# Designing an antibody against a Halobacillus lipoprotein

The target is a lipoprotein from Halobacillus, and the sequence used may be just one domain of it. The binding site spans a face of beta strands and nearby loops, where many acidic side chains mix with histidines and a few hydrophobic residues.

Target sequence: MKGWSITAFLALLLLCSCSNQERYIYEGDSEHWHGELEVNVTEKETTKDFALLFNGDVEELEEAGYVEYEYEMNTSTGNGEITLKHTPENGTFTHHSGSNSTMFNSDQTIRVTVEWGENKEEFVLKK

The binder is an antibody Fv, which starts as: VH: EVQLQQSGPELVKPGASVKVSCKASGYIRPVDQIYWVKQNHGESLEWIAYIIAYNDKTFYNQKFQGKATVTLDKSSSTAFMHLNSLTSEDSAVYYCARLHFQYFFWGQGTLVTVSA VL: QAVVTQESALTTSPGETVTLTCRSSTGAVTESNGANWVQEKPDHLFSGLIGVSNNRFPGVPARFSGSLTGDKAVLTITGAQTEDEAIYFCALVYKRLVVFGGGTKLTVL

This is the structural model for those sequences.
Amino acid sequence: MKGWSITAFLALLLLCSCSNQERYIYEGDSEHWHGELEVNVTEKETTKDFALLFNGDVEELEEAGYVEYEYEMNTSTGNGEITLKHTPENGTFTHHSGSNSTMFNSDQTIRVTVEWGENKEEFVLKK
Amino acid sequence: EVQLQQSGPELVKPGASVKVSCKASGYIRPVDQIYWVKQNHGESLEWIAYIIAYNDKTFYNQKFQGKATVTLDKSSSTAFMHLNSLTSEDSAVYYCARLHFQYFFWGQGTLVTVSA
Amino acid sequence: QAVVTQESALTTSPGETVTLTCRSSTGAVTESNGANWVQEKPDHLFSGLIGVSNNRFPGVPARFSGSLTGDKAVLTITGAQTEDEAIYFCALVYKRLVVFGGGTKLTVL
Repeated sequence: MKGWSITAFLALLLLCSCSNQERYIYEGDSEHWHGELEVNVTEKETTKDFALLFNGDVEELEEAGYVEYEYEMNTSTGNGEITLKHTPENGTFTHHSGSNSTMFNSDQTIRVTVEWGENKEEFVLKK
Repeated sequence: EVQLQQSGPELVKPGASVKVSCKASGYIRPVDQIYWVKQNHGESLEWIAYIIAYNDKTFYNQKFQGKATVTLDKSSSTAFMHLNSLTSEDSAVYYCARLHFQYFFWGQGTLVTVSA
Repeated sequence: QAVVTQESALTTSPGETVTLTCRSSTGAVTESNGANWVQEKPDHLFSGLIGVSNNRFPGVPARFSGSLTGDKAVLTITGAQTEDEAIYFCALVYKRLVVFGGGTKLTVL
């Protein structure tokens, strides 16, 4: 009874652990920007947290008066776009979104486009 | 869920230095920033500095320029704040806070007492 | 340097809606200032509530909301609870510099 119960219990624990949430992190750089996307998939939803960090002097962003950025995913299920009208004073842009979808194709790259003033940069985020 | 663990309380003499540590659970991501905050006896908060994990750039409140030095050891996921030339005015509780995307996670605080 | 101003104290009752404000000496508070709301409970227990003006932390009760209204950042507690009695700080960012308000002591009677 002891050995059987311990073995069966361990097997059940392994099976239960297979139903947890999953987390995927993508990151990449351009000349002036560092980007990161964190995707969390649970039984109920998929959430995305995006961050974009400026490597230059905040005065360049202030002179532009705005920053427009978007990220998009190359899947048949959709793309995400975010545009901000105001330049964050700390040079860091964040965006949070979510959906009721519980399926996410982690085998993709994310294309980021950033525009500020007369500047434009494009780069990819990878696992 | 405890995100940040700070070093224990310090009792030191005037003129001494102290180094407060702030260990993050898990790895500090390049996107993260570690902030340091002083809470004065009157419960007011003063921002001291922050450091960006991606490039180790630091930004200081001018009031603490020359008083505080912040660093980050990414391999141990530990941030540090060094306070020098301590006086009784430096007696306070000091906090680290981790900015992860738009979310701030606070340490439990470190009491520093400067007593003759 | 910029000054960030909050109400020093507010009193409310369980079930009421209360509004805490956060003003900047430099002008209107905008999304660029990344208003951040933090709750301090007894024994120096700090918990983040709202980031970037209106983003609620995971696990923060839905009764807490953040917004920009008029020229201010605003924290609204819709249906205040007795456990919401705390000190609430806001922080604004100015060209990478962070300025805290003086904190609002909320009493729930």

Numbering runs sequentially along each chain and follows no antibody scheme. All structures and outcomes here are computer predictions, and none is measured. Each candidate is made from the running best and compared with it.

## The heavy-chain loops on the strands

Candidate 1 makes two heavy-chain mutations, R to M at position 29 in CDR-H1 and Y to N at position 54 in CDR-H2. R29 lies against target I25 and forms salt bridges with E27 and E36, while Y54 touches target H34 and hydrogen-bonds to D29. The pair is predicted to bind worse.

Methionine keeps the packing but cannot form salt bridges. The new asparagine reaches target L53 and N55 instead of D29 and H34. Losing either the charge or the ring could explain the result.

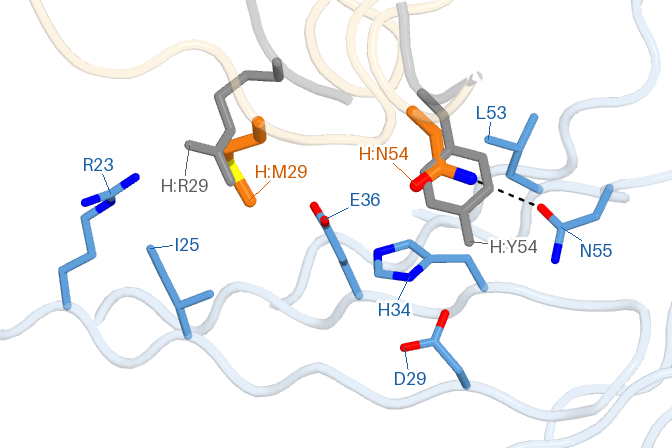
Heavy-chain R to M at position 29 and Y to N at position 54, with old side chains gray, new ones orange, and target residues including I25, H34, E36 and N55 blue. Each close-up shows one of several predicted models, with close polar atoms joined by dashes; the discussion ignores those that don't recur across predictions.

Candidate 2 combines heavy-chain Q to K at position 33 with F to V at position 101. Q33 hydrogen-bonds to target T92, and F101, in CDR-H3, covers target E38, D49, F50 and A51. Predicted affinity is lower. Lysine preserves the bond to T92, whereas valine touches only D49 and T94. Reduced coverage of the strands is a plausible cause, though neither mutation is tested alone.

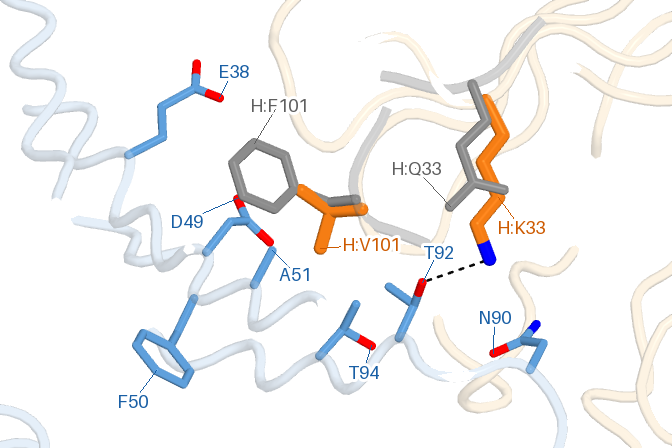
Heavy-chain Q to K at position 33 and F to V at position 101, near target E38, D49, A51, T92 and T94.

Candidate 3 changes heavy-chain Q to E at position 33, again replacing the partner of target T92. This is predicted to be tolerated, with no clear gain, so the starting design remains the running best. Glutamate bonds to target N90 instead, suggesting that one polar contact can substitute for another here.

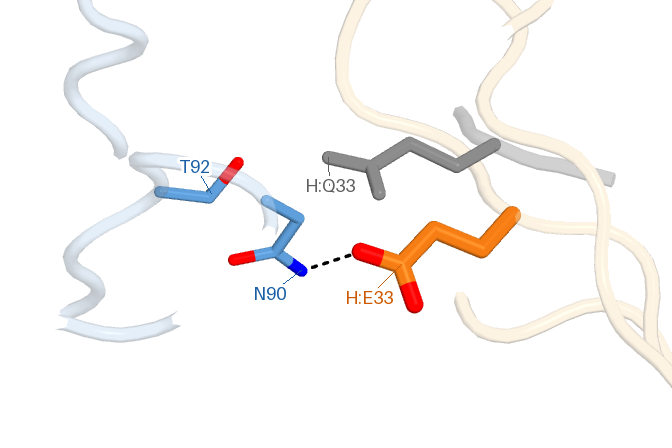
Heavy-chain Q to E at position 33, beside target N90 and T92.

## The light-chain loops and CDR-H2

Candidate 4 changes light-chain V to R at position 98 in CDR-L3, where valine has no lasting contact with the target. It is predicted to bind better and becomes the running best.

The arginine has no stable partner in this structure either, so direct contacts do not explain the gain. Elsewhere, light-chain N55 meets target H96 and heavy-chain Y54 meets target L53. Added positive charge may suit the acidic surface.

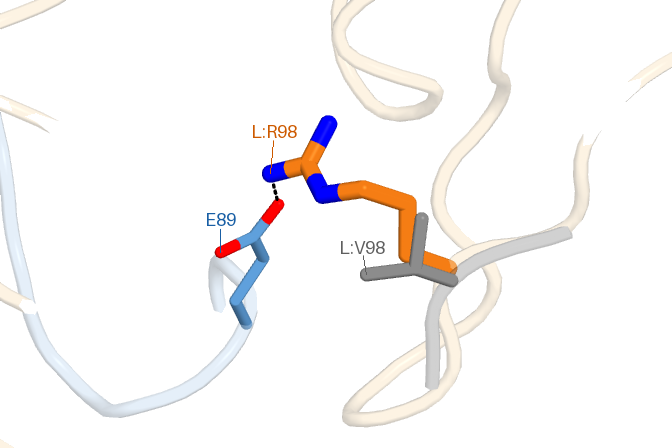
Light-chain V to R at position 98 near target E89, with the old binder laid onto the new pose.

Candidate 5 pairs heavy-chain Y to F at position 54 with light-chain N to D at position 33. The tyrosine bonds to target D29 and rests on H34, L53 and N55, while the asparagine has no steady partner. By the model, this design is more likely to bind, and both mutations carry forward.

Phenylalanine retains the packing without the hydroxyl, so the bond to D29 appears dispensable. The aspartate makes no lasting contact, and light-chain R96 gains a salt bridge to target E62. The credit cannot be assigned to either mutation.

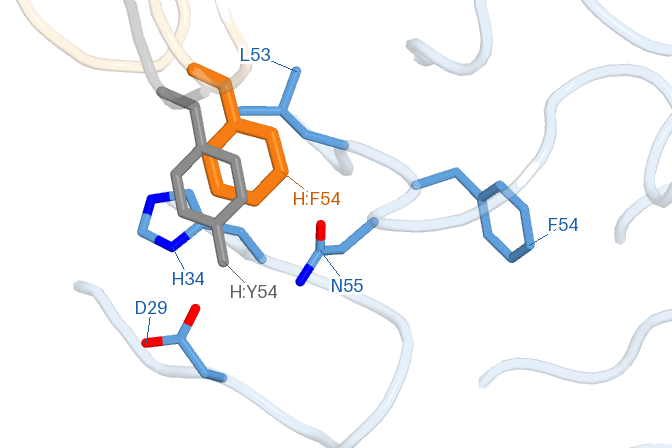
Heavy-chain Y to F at position 54, among target D29, H34, L53 and N55.

Candidate 6 changes light-chain S to T at position 32 in CDR-L1, where serine touches target H86. Predicted affinity is about the same, and serine stays. Threonine loses the contact, which suggests that it contributes little.

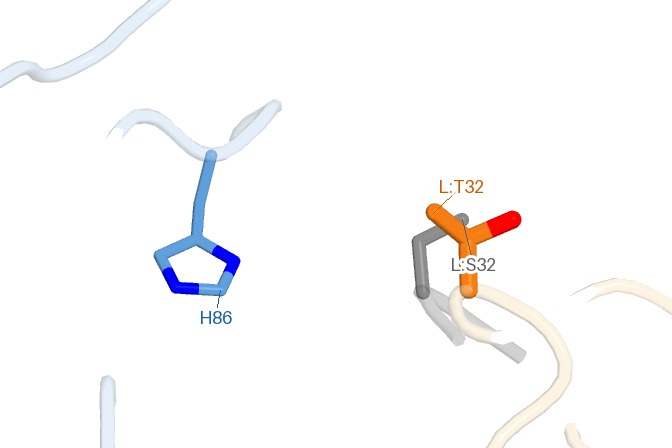
Light-chain S to T at position 32, with target H86.

Candidate 7 changes heavy-chain F to L at position 54, replacing the ring that lies on target H34, L53 and N55. The model finds binding about equally likely, and the running best keeps phenylalanine. Leucine touches the same residues, so hydrophobic bulk may be enough without an aromatic ring.

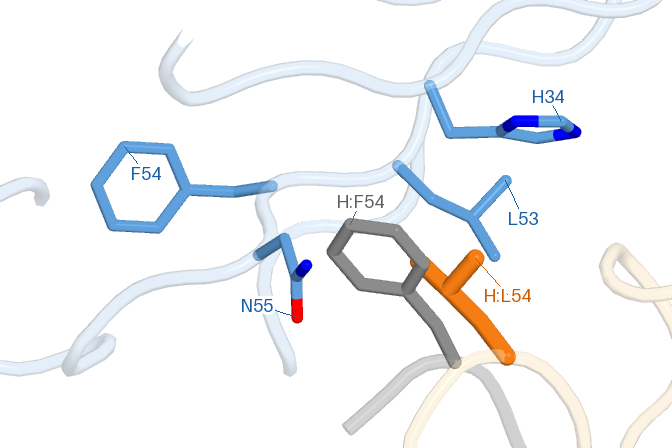
Heavy-chain F to L at position 54, against target H34, L53 and N55.

## Around target H34 and N55

Candidate 8 changes heavy-chain P to S at position 30 in CDR-H1. The proline only grazes target H34, E36 and L53. The mutation is predicted to be advantageous and joins the running best.

Serine hydrogen-bonds to target E27, H34 and E36. Unlike proline, it offers a hydroxyl and a backbone NH, donors that probably suit this cluster of acceptors. Heavy-chain Y35 also gains a hydrogen bond to target E89, although some contacts with N90 are lost.

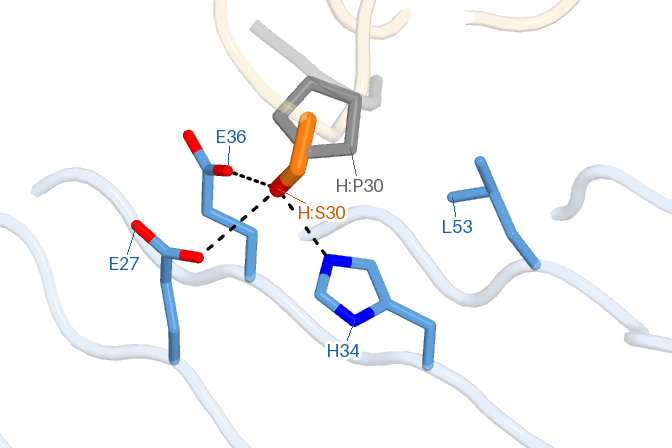
Heavy-chain P to S at position 30, with target E27, H34, E36 and L53.

Candidate 9 changes heavy-chain N to Q at position 55, whose asparagine hydrogen-bonds to the target's own N55. The design is predicted to bind worse. Glutamine touches that residue without the bond, the antibody shifts, and heavy-chain S30 loses its bonds to target E27 and H34. The longer amide seems to fit the spacing poorly.

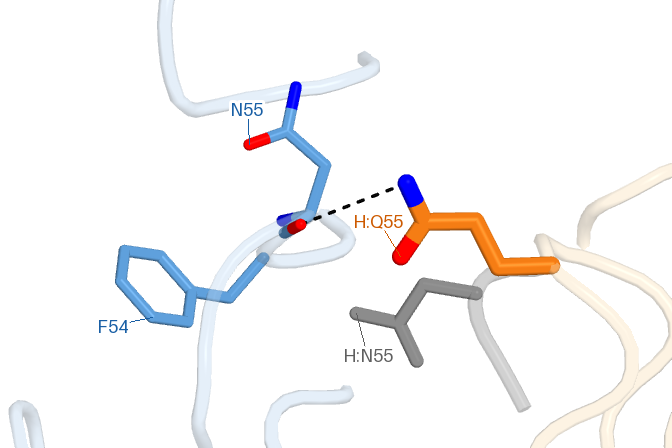
Heavy-chain N to Q at position 55, beside target F54 and N55.

## CDR-L3, CDR-H1 and CDR-H3 across the site

Candidate 10 changes light-chain R to M at position 98. In the running best, this arginine now lies against target E89 and forms a salt bridge with it. Predicted affinity is far lower.

Methionine finds no stable partner, the binder moves, and heavy-chain Y35 also loses hold of E89. Arginine is favored over both valine and methionine here, which points to its charge as the useful feature.

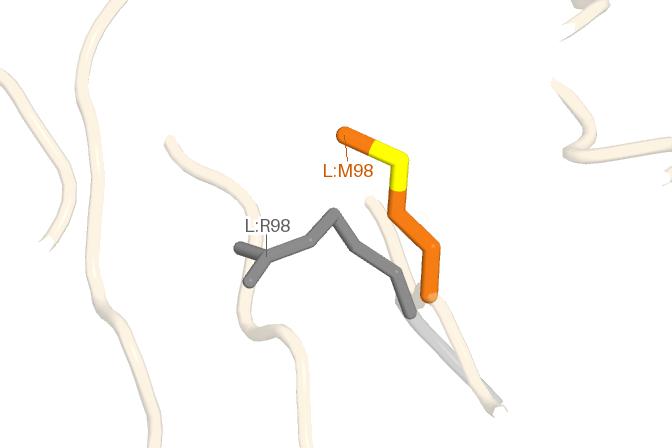
Light-chain R to M at position 98, with the old binder laid onto the new pose and no target residue near enough to draw.

Candidate 11 combines heavy-chain S to K at position 30 with light-chain V to Y at position 93. The serine bonds to target E27, H34 and E36, and the valine touches target E89 while its backbone bonds to H86. The model makes this candidate less likely to bind.

Lysine merely rests on H34, despite the acids nearby, and tyrosine keeps the E89 contact without the backbone bond. Either larger side chain could be disturbing a close fit.

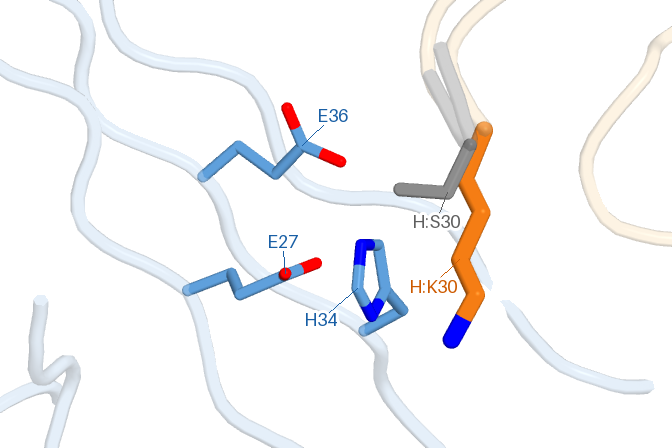
Heavy-chain S to K at position 30, with target E27, H34 and E36.

Candidate 12 changes only light-chain V to R at position 93, the valine beside target H86 and E89. It is predicted to be severely damaging. Arginine gains a salt bridge to E89, but the backbone bond to H86 disappears, and heavy-chain S30, F101 and Q102 each lose a contact on the strands. As with tyrosine, the extra bulk may cost more than a new contact returns.

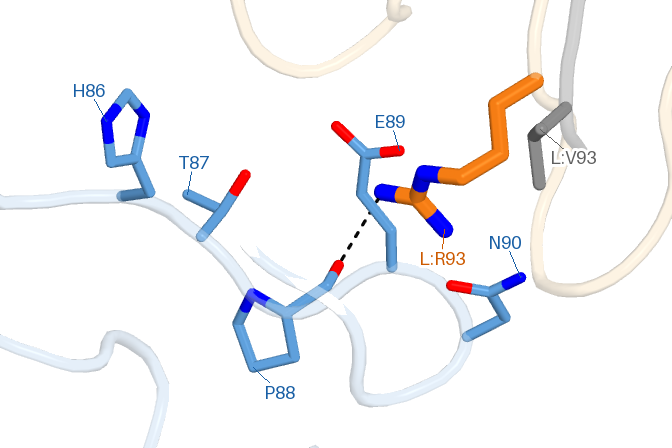
Light-chain V to R at position 93, along the target loop from H86 to N90.

Candidate 13 changes heavy-chain Y to L at position 103 in CDR-H3, where tyrosine just brushes target D49 and H96. Predicted binding is worse. Leucine makes no lasting contact, light-chain S53 loses a bond to target T94, and light-chain N55 leaves target H96. The tyrosine may help to position neighboring loops.

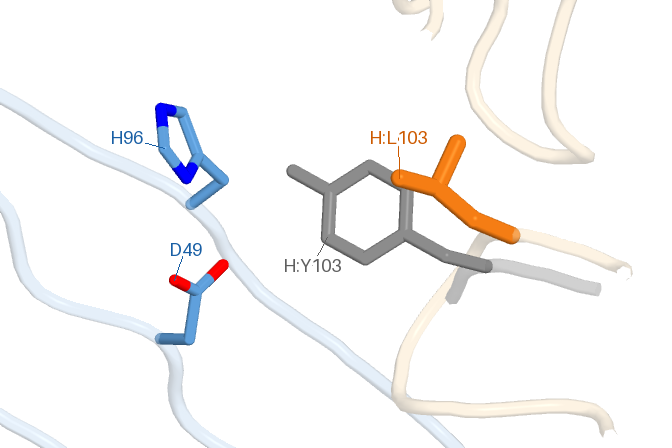
Heavy-chain Y to L at position 103, near target D49 and H96.

Candidate 14 changes light-chain Y to F at position 94, which has only a glancing contact with target H86. Predicted affinity is essentially unchanged, and tyrosine is retained. Phenylalanine meets H86 just as lightly, so the hydroxyl seems unimportant.

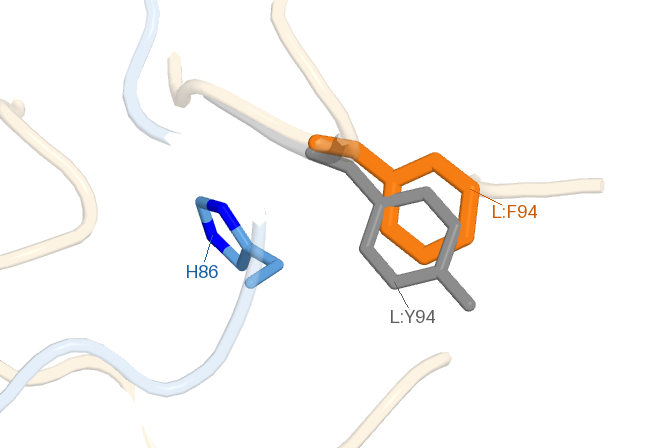
Light-chain Y to F at position 94, beside target H86.

Candidate 15 changes heavy-chain Y to R at position 103, again replacing the ring that skims target D49 and H96. It is predicted to bind far worse. Arginine forms no steady contact, even with acidic D49, and heavy-chain Q33 and Y35 lose their bonds to target N90. Together with the leucine result, this suggests a structural role for the tyrosine.

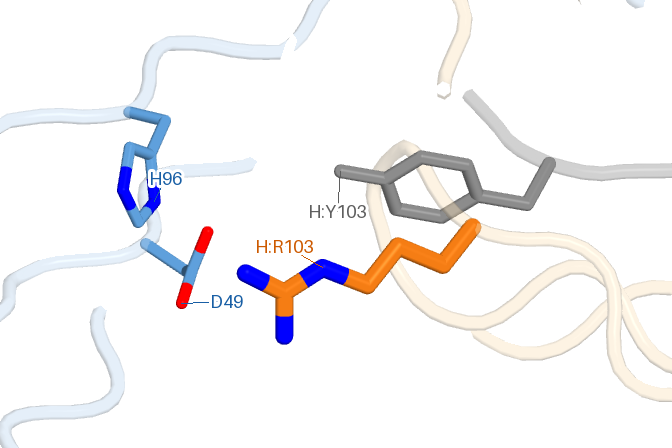
Heavy-chain Y to R at position 103, near target D49 and H96.

Candidate 16 pairs heavy-chain R to W at position 29 with light-chain R to Y at position 96. R29 touches target I25 and forms salt bridges with E36 and E38, though it sits near the like charge of target R23. R96 rests on target V58 and T87 and bonds to the backbone of T87 and E89. By the model, binding is much less likely.

Tryptophan has no stable contact, while tyrosine touches target V58, E89 and N90 and bonds to E62. The antibody also shifts. Removing positive charges from an acidic interface is a likely cause, but the mutations cannot be judged separately.

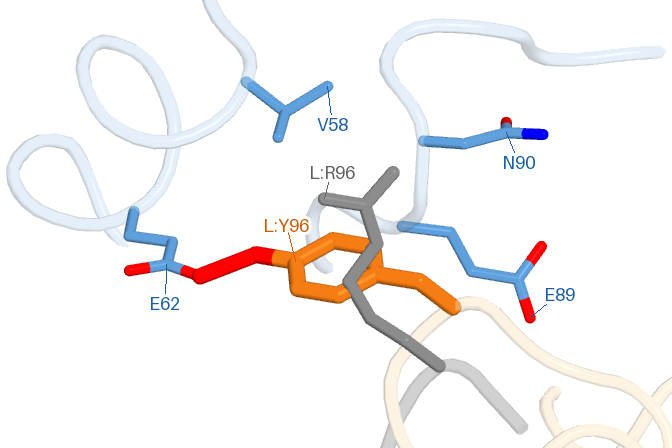
Light-chain R to Y at position 96 among target V58, E62, E89 and N90, with the old binder laid onto the new pose.

## The whole interface

The best design overall is candidate 8, which is predicted to bind far better than the start and has a confidently modelled interface. It carries the new residues S30 and F54 in the heavy chain, and D33 and R98 in the light chain.

Final sequence: VH: EVQLQQSGPELVKPGASVKVSCKASGYIRSVDQIYWVKQNHGESLEWIAYIIAFNDKTFYNQKFQGKATVTLDKSSSTAFMHLNSLTSEDSAVYYCARLHFQYFFWGQGTLVTVSA VL: QAVVTQESALTTSPGETVTLTCRSSTGAVTESDGANWVQEKPDHLFSGLIGVSNNRFPGVPARFSGSLTGDKAVLTITGAQTEDEAIYFCALVYKRLRVFGGGTKLTVL

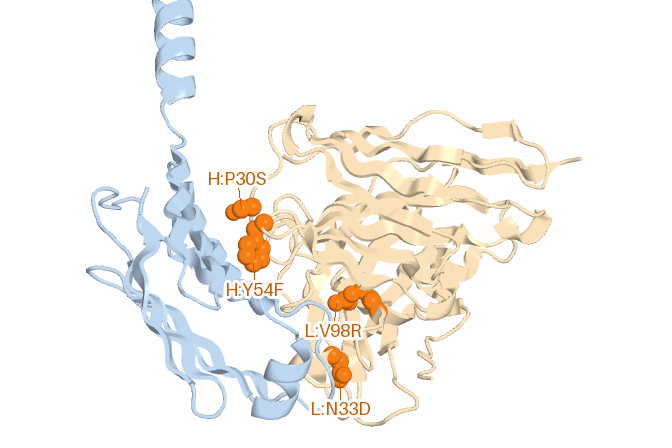
The final complex, with the target pale blue, the binder pale orange, and side chains that differ from the start as orange spheres.

On the target's strands, the predictions favor a small hydrogen-bond donor at heavy-chain position 30, a hydrophobic side chain at 54 and the short amide of asparagine at 55. They also support keeping heavy-chain R29 by the acids and F101 across the strands, though that evidence comes from paired mutations.

Along the target loop from H86 to N90, the predictions favor a positive charge at light-chain position 98, facing E89, with compact valine at 93 and probably arginine at 96. Heavy-chain Q33, Y35 and Y50 add hydrogen bonds to this loop, and heavy-chain Y103 is worth keeping despite its light contact.

The predictions argue against enlarging closely fitted residues or adding positive charge simply because the target is acidic. A new salt bridge appears useful only when the surrounding contacts survive it.